Student: The target is a diadenosine tetraphosphate (Ap4A) hydrolase of the HIT family, from Cupriavidus. What is its binding site like?

Tutor: It spans strands, neighboring loops and a largely hydrophobic stretch of helix. All the structures and changes in binding we discuss are predicted, not measured.

Student: The target sequence is: MDSFDASDQDCIFCQVVRGTAPCHTIWEDAHHVAFLSIYAYTPGFAVLVTKAHYRSNLAELDAVVMDRMMEATKVVRRMLDRIFRDVGRTGCDMGGFGVDHAHVKFYVEHGCAGAH

The starting minibinder, of 93 residues, is: MKKYIKRIIKLSIQFFKAIKDPKKAKIQIKYILYILATVKKLIRYADLEKDKELKKLLKKALKEAKKAIKKFGIDYDEFKDSFEEIYSFIKSN

Backbone model:
Amino acid sequence: MDSFDASDQDCIFCQVVRGTAPCHTIWEDAHHVAFLSIYAYTPGFAVLVTKAHYRSNLAELDAVVMDRMMEATKVVRRMLDRIFRDVGRTGCDMGGFGVDHAHVKFYVEHGCAGAH
Amino acid sequence: MKKYIKRIIKLSIQFFKAIKDPKKAKIQIKYILYILATVKKLIRYADLEKDKELKKLLKKALKEAKKAIKKFGIDYDEFKDSFEEIYSFIKSN
Repeated sequence: MDSFDASDQDCIFCQVVRGTAPCHTIWEDAHHVAFLSIYAYTPGFAVLVTKAHYRSNLAELDAVVMDRMMEATKVVRRMLDRIFRDVGRTGCDMGGFGVDHAHVKFYVEHGCAGAH
Repeated sequence: MKKYIKRIIKLSIQFFKAIKDPKKAKIQIKYILYILATVKKLIRYADLEKDKELKKLLKKALKEAKKAIKKFGIDYDEFKDSFEEIYSFIKSN
């Protein structure tokens, strides 16, 4: 586990977006980056972050930002579903806990193959 | 997709080398191995299963994982299933 939280005032997700912190990028568009989480509890654990620094409470995003973030979420979810089609299906977590930067967490729920 | 897969494997190698805190080493190794297990599925998704360069890089990443396990005195058997899964993939045609 890498930690910058002891004395660093910069947001770790902003550092990832700027390229000053390394990350396991799997997808990117004009406003978002998706990467495999260094805190992977299971294979396929991933995070989508906005390139601009919005606060992590997604309920506070304006409509344009939220709309394009949700479209990106659909794309990344479908990608992970195809990659892990033999294992389970992808879920999303919008809790916003941990890093105070707008993000969606993805996880593959094992044993749920064929749901939907 | 190959460009991202190469970056992920190379960065995973760097992360294994960068592990410093003995208290966190075991969980960090576990998480990086989960990333490599995901790389296996990414390779299949991208139809790159016969790409020898990617398999060579993956083998190098597993070698670095073994070095990290040894460096911190961790029981290799705790990761045996993860290694076998990825090695079996590397050897397949």

Call the best design so far the parent. Were the binder to carry Met1Leu, how would it fare?

Tutor: Likely worse than the parent. Met1 sits in a loop and only grazes the target's Ile26 and Met79. The mutant cannot be placed reliably on the target, so its contacts offer no explanation.

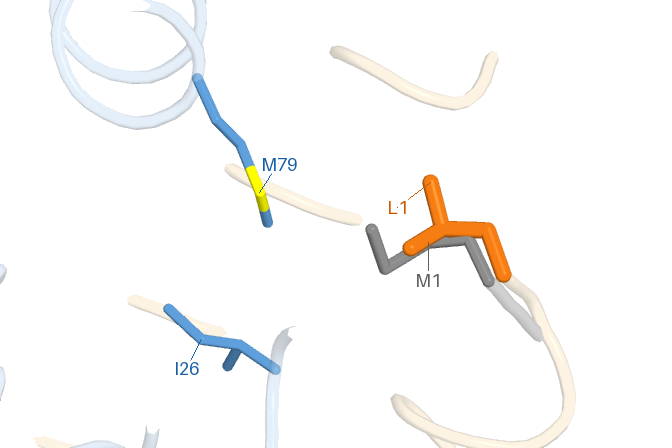
Met1Leu is laid onto the parent's pose near target Ile26 and Met79, with the old side chain gray, the new one orange and target residues blue. In every panel, a dashed line is a polar contact in that particular model; the text counts only contacts that most of the models share.

Student: Does Phe15Glu leave binding intact?

Tutor: Yes, and it is predicted to improve it, so this mutant becomes the parent. In helix 1, Phe15 rests against the target's Pro22, His24 and Ile38. Glutamate trades that packing for a hydrogen bond to His24, which apparently suits a polar partner here. Binder Tyr34 and Ile35 also lose contact with target Ala40 and His24, respectively.

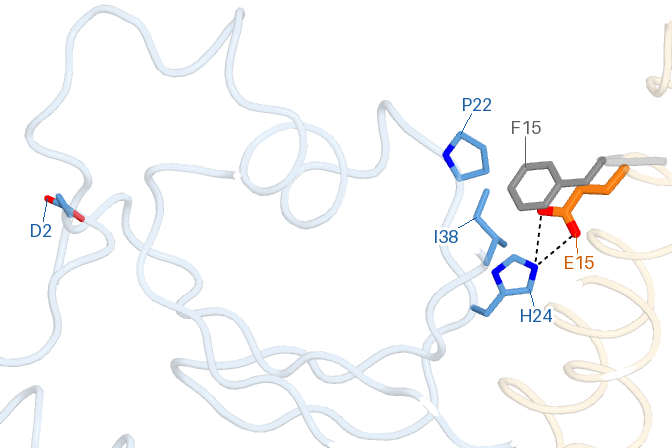
Phe15Glu is shown with target Pro22, His24 and Ile38.

Student: Would Thr38Val disrupt binding?

Tutor: No, predicted binding looks undisturbed, and the parent stays. Both side chains reach from helix 2 to the target's Leu36 and Phe84. Valine lacks the hydroxyl that bonds to the backbone of target Gly44, but its extra hydrophobic surface may compensate.

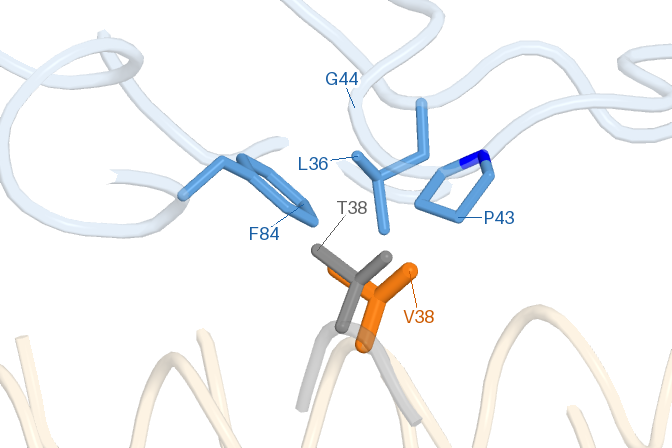
Thr38Val is shown with target Leu36, Gly44 and Phe84.

Student: Would Tyr34Met outcompete the parent?

Tutor: Plausibly not; they are modelled as evenly matched, so tyrosine stays. Its ring, on helix 2, lies against the target's Thr42 and Pro43, while methionine finds no lasting contact. That packing may contribute little, or be offset as binder Ile35 regains target His24.

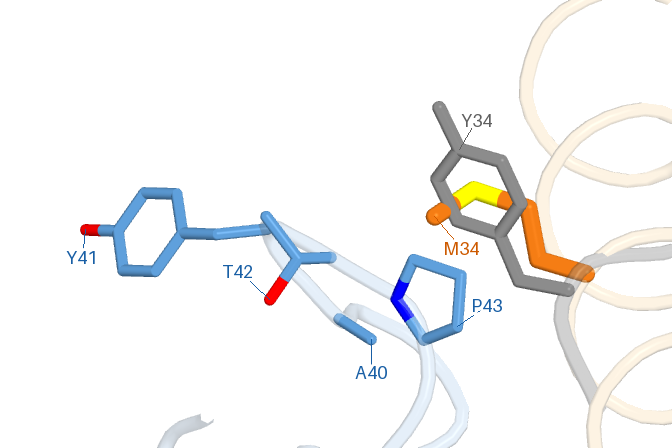
Tyr34Met is shown with target Ala40, Tyr41, Thr42 and Pro43.

Student: How would a binder carrying Lys91Ser fare?

Tutor: Likely on par with the parent, which we keep. This position is in helix 4, and neither residue steadily touches the target.

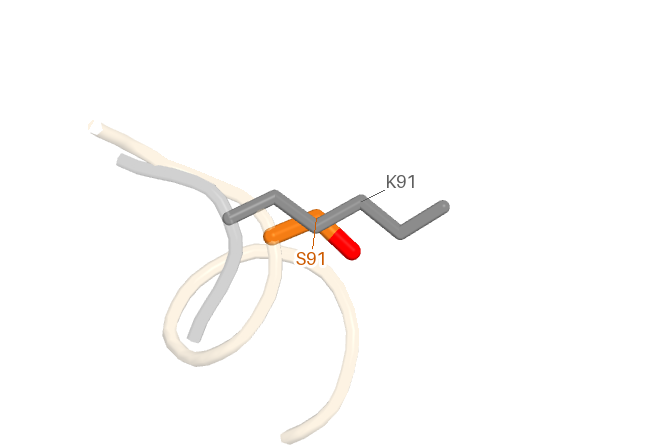
Lys91Ser is shown with no target residue nearby.

Student: Does Lys41Tyr preserve binding?

Tutor: Yes, predicted binding improves, and the substitution is carried forward. In helix 2, Lys41 meets the target's Ile83 and Phe84 and forms a salt bridge with Asp86. Tyrosine instead lies against Phe84 and Val87, suggesting that a ring on this hydrophobic patch can outweigh the charge pair. Binder Tyr34, Ile35 and Ala37 also gain contacts.

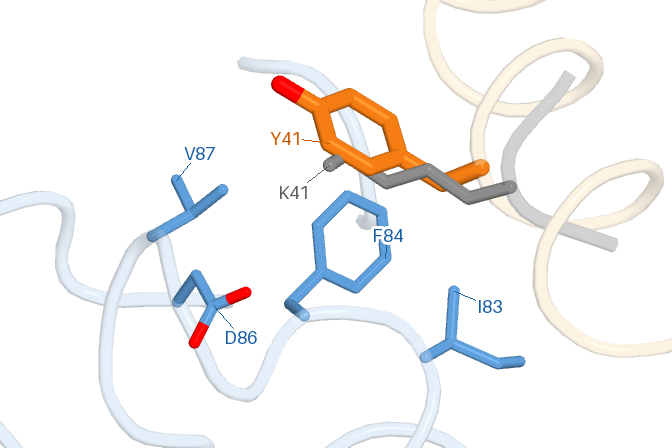
Lys41Tyr is shown with target Ile83, Phe84, Asp86 and Val87.

Student: Would Lys20Asn disturb binding?

Tutor: Yes, binding is predicted to suffer. Neither residue at this loop position holds on to the target, and the only new contact, binder Tyr31 with target Tyr41, does not explain the loss.

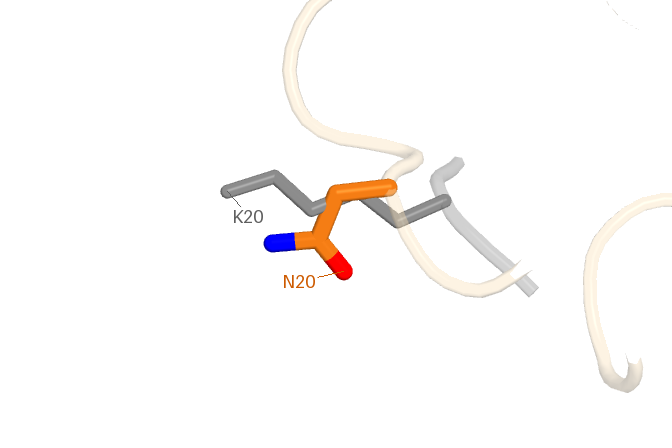
Lys20Asn is shown with no target residue nearby.

Student: Would Ile8Gln beat the parent to the target?

Tutor: No, it is expected to lose by a wide margin. Ile8, in helix 1, nestles against the target's His24 and Leu36, whereas the mutant has no dependable bound arrangement. Burying a polar amide there probably costs water interactions that the target cannot replace.

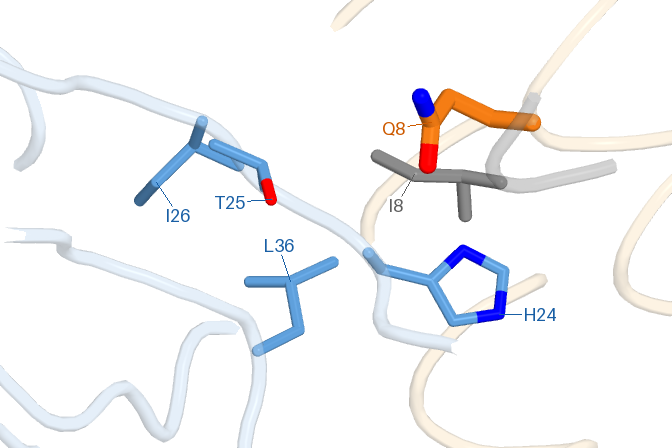
Ile8Gln is shown with target His24, Thr25, Ile26 and Leu36.

Student: Were the binder to carry Glu15Asp, how would it compare?

Tutor: Likely worse than the parent. Aspartate keeps the charge but is one carbon shorter, and the hydrogen bond to target His24 fades to a glancing contact. Reach seems to matter.

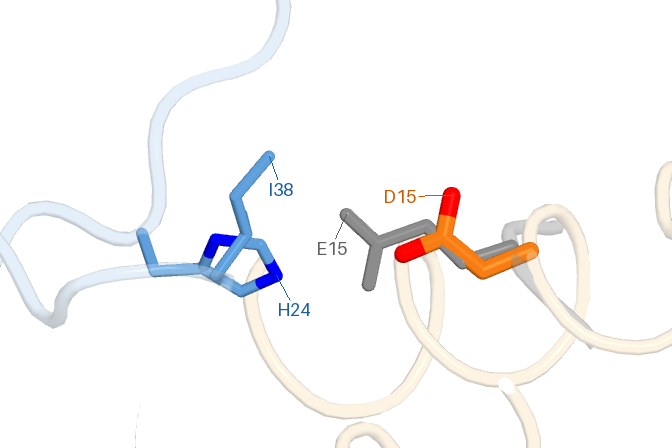
Glu15Asp is shown with target His24 and Ile38.

Student: Does Tyr45Glu leave binding intact?

Tutor: No, it impairs predicted binding. Tyr45, in helix 2, covers the target's Met79, Arg82 and Ile83. Glutamate loses Met79 but forms salt bridges with target Arg82 and Arg85. Meanwhile, binder Arg44 pairs with target Asp86 but also approaches the like-charged Arg85. The new charge pairs apparently cannot replace the ring's packing.

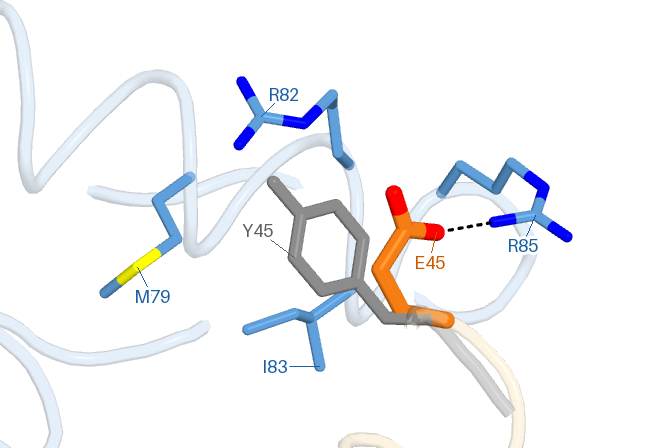
Tyr45Glu is shown with target Met79, Arg82, Ile83 and Arg85.

Student: Would Tyr41Leu in the binder disrupt binding?

Tutor: Yes, modelled binding weakens. Leucine touches the target's Ile83 and Phe84 but misses Val87, and binder Ala37 loses target Pro43. Gains elsewhere, including a hydrogen bond from binder Tyr4 to target Glu28, seem not to make up for the shorter side chain.

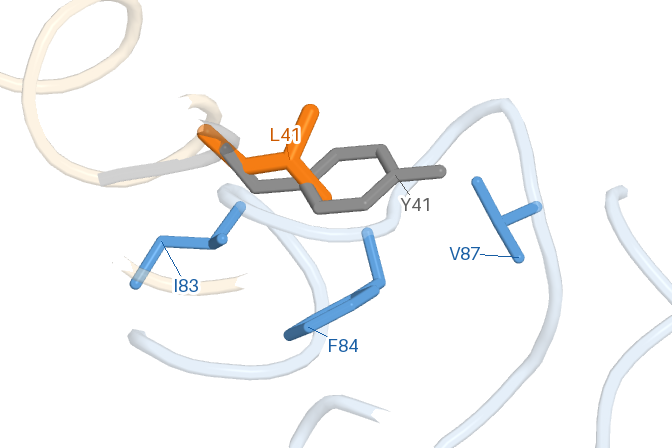
Tyr41Leu is shown with target Ile83, Phe84 and Val87.

Student: Would Tyr41Phe outcompete the parent?

Tutor: No, it is predicted to lose. Phenylalanine keeps the target's Phe84 and Val87, so these contacts do not explain the difference. Tyrosine's hydroxyl presumably matters, although no hydrogen bond to the target is evident.

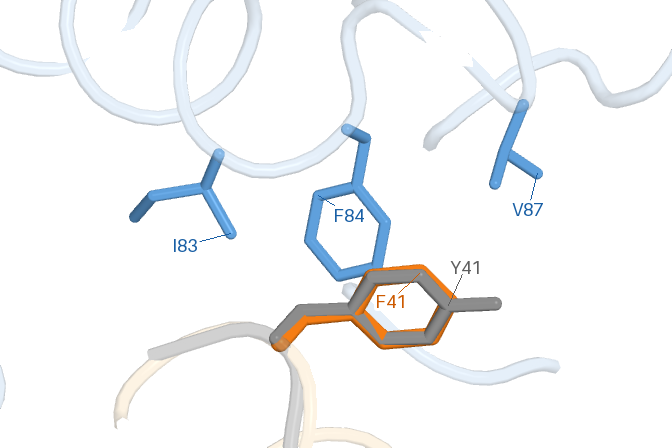
Tyr41Phe is shown with target Ile83, Phe84 and Val87.

Student: How would the binder fare with Leu11Arg?

Tutor: Likely far worse than the parent. Leu11, in helix 1, sits against the target loop of Pro22, Cys23 and His24. Arginine keeps Pro22 and His24 and bonds to the Cys23 backbone, while binder Tyr34 loses target Ala40. A long, charged side chain may be costly to accommodate, even with a hydrogen bond.

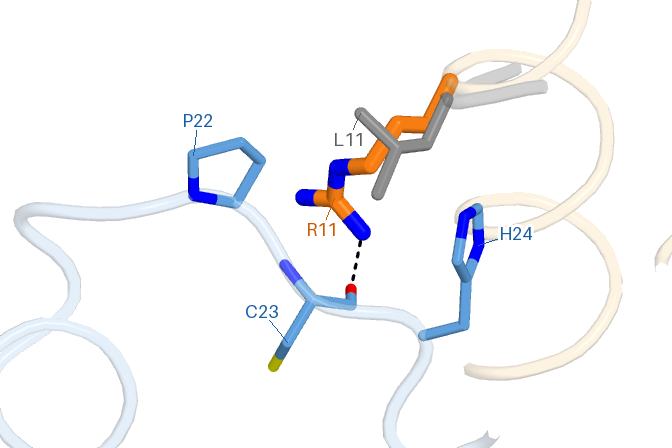
Leu11Arg is shown with target Pro22, Cys23 and His24.

Student: Does binding hold up with Ile35Asn?

Tutor: Yes, it is predicted to improve, making this the new parent. Ile35, in helix 2, touches the target's His24. Asparagine instead meets Leu36 and hydrogen-bonds to the Ser37 backbone, while binder Tyr31 gains target Tyr41. The small amide probably helps by satisfying a backbone group that isoleucine cannot.

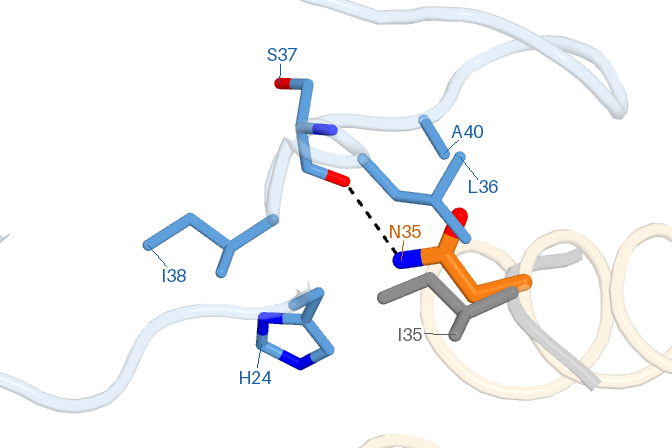
Ile35Asn is shown with target His24, Leu36 and Ser37.

Student: Would Ala37Ile disrupt binding?

Tutor: No, it enhances predicted binding and is carried forward. Both residues contact the target's Pro43 from helix 2, but the larger isoleucine plausibly covers more of the nonpolar ring.

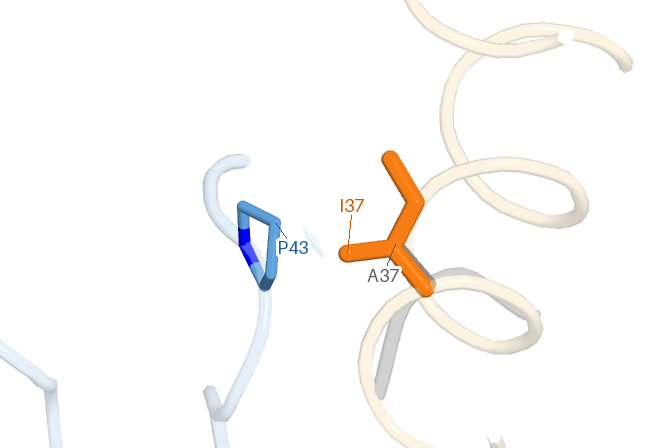
Ala37Ile is shown with target Pro43.

Student: Would Tyr45Ile win out over this parent?

Tutor: No, it is expected to lose heavily. Isoleucine keeps the target's Arg82 and Ile83 but, like glutamate, misses Met79. Hydrophobicity alone seems insufficient without tyrosine's length and broad face.

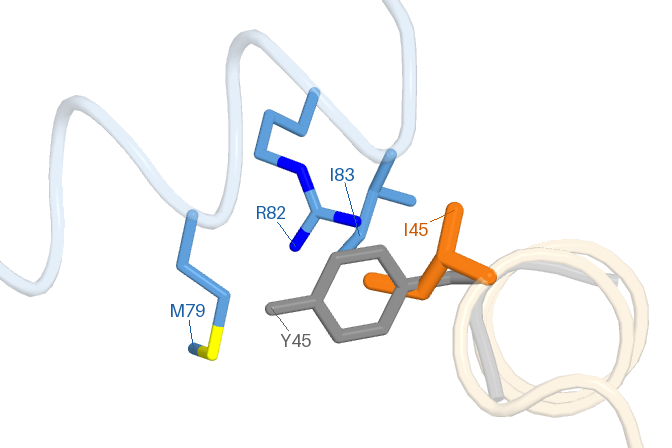
Tyr45Ile is shown with target Met79, Arg82 and Ile83.

Student: Were the binder to carry Glu15Asn, how would it do?

Tutor: Likely worse than the parent. Asparagine still hydrogen-bonds to target His24, so that bond cannot be the whole explanation. Taken with aspartate, this suggests that glutamate's length, perhaps together with its charge, makes the better match.

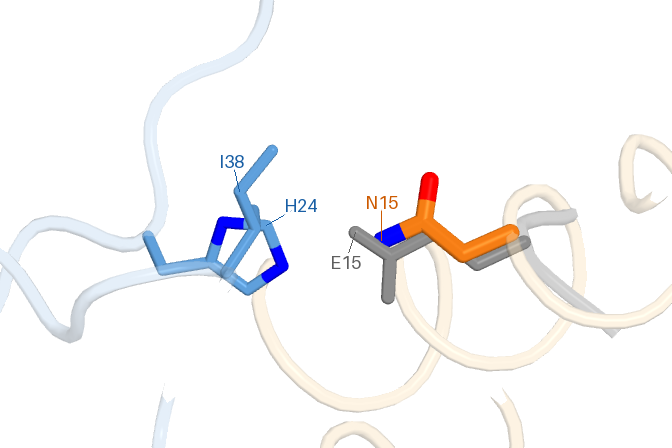
Glu15Asn is shown with target His24 and Ile38.

Student: Does Leu11Phe leave binding intact?

Tutor: No, computed binding is impaired. Phenylalanine retains the target's Pro22 and His24 and adds Cys23, so lost contacts are not the explanation. The rigid ring may fit this loop less comfortably than leucine.

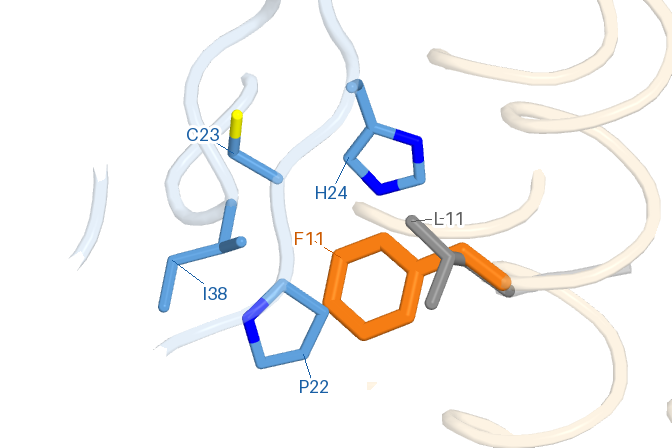
Leu11Phe is shown with target Pro22, Cys23, His24 and Ile38.

Student: Which design is best overall?

Tutor: The one combining Phe15Glu, Ile35Asn, Ala37Ile and Lys41Tyr, which is predicted to bind far better than the start, with a confidently modelled interface. Its sequence is: MKKYIKRIIKLSIQEFKAIKDPKKAKIQIKYILYNLITVKYLIRYADLEKDKELKKLLKKALKEAKKAIKKFGIDYDEFKDSFEEIYSFIKSN

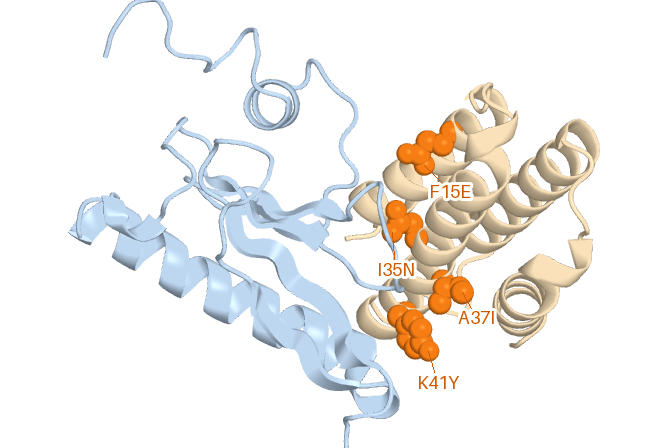
The final complex has the target in pale blue and the binder in pale orange, with side chains that differ from the start as orange spheres.

Student: What does this target want from a binder?

Tutor: The predictions favor two helices that combine hydrophobic packing with well-placed polar groups. On helix 1, they favor aliphatic Ile8 and Leu11 around the target's His24, with Glu15 reaching it for a hydrogen bond. On helix 2, they favor a small amide at 35 for the target's Ser37 backbone, a larger hydrophobe than alanine at 37 for its Pro43, and tyrosines at 41 and 45 along its helix from Met79 to Val87.

Binder positions 34 and 38 tolerate methionine and valine, respectively, while its Tyr4, Tyr31 and Leu42 make contacts whose importance is untested. The predictions argue against glutamine at 8, charge or aromatic bulk at 11, shorter side chains at 15, and giving up the tyrosines at 41 and 45, even for a salt bridge.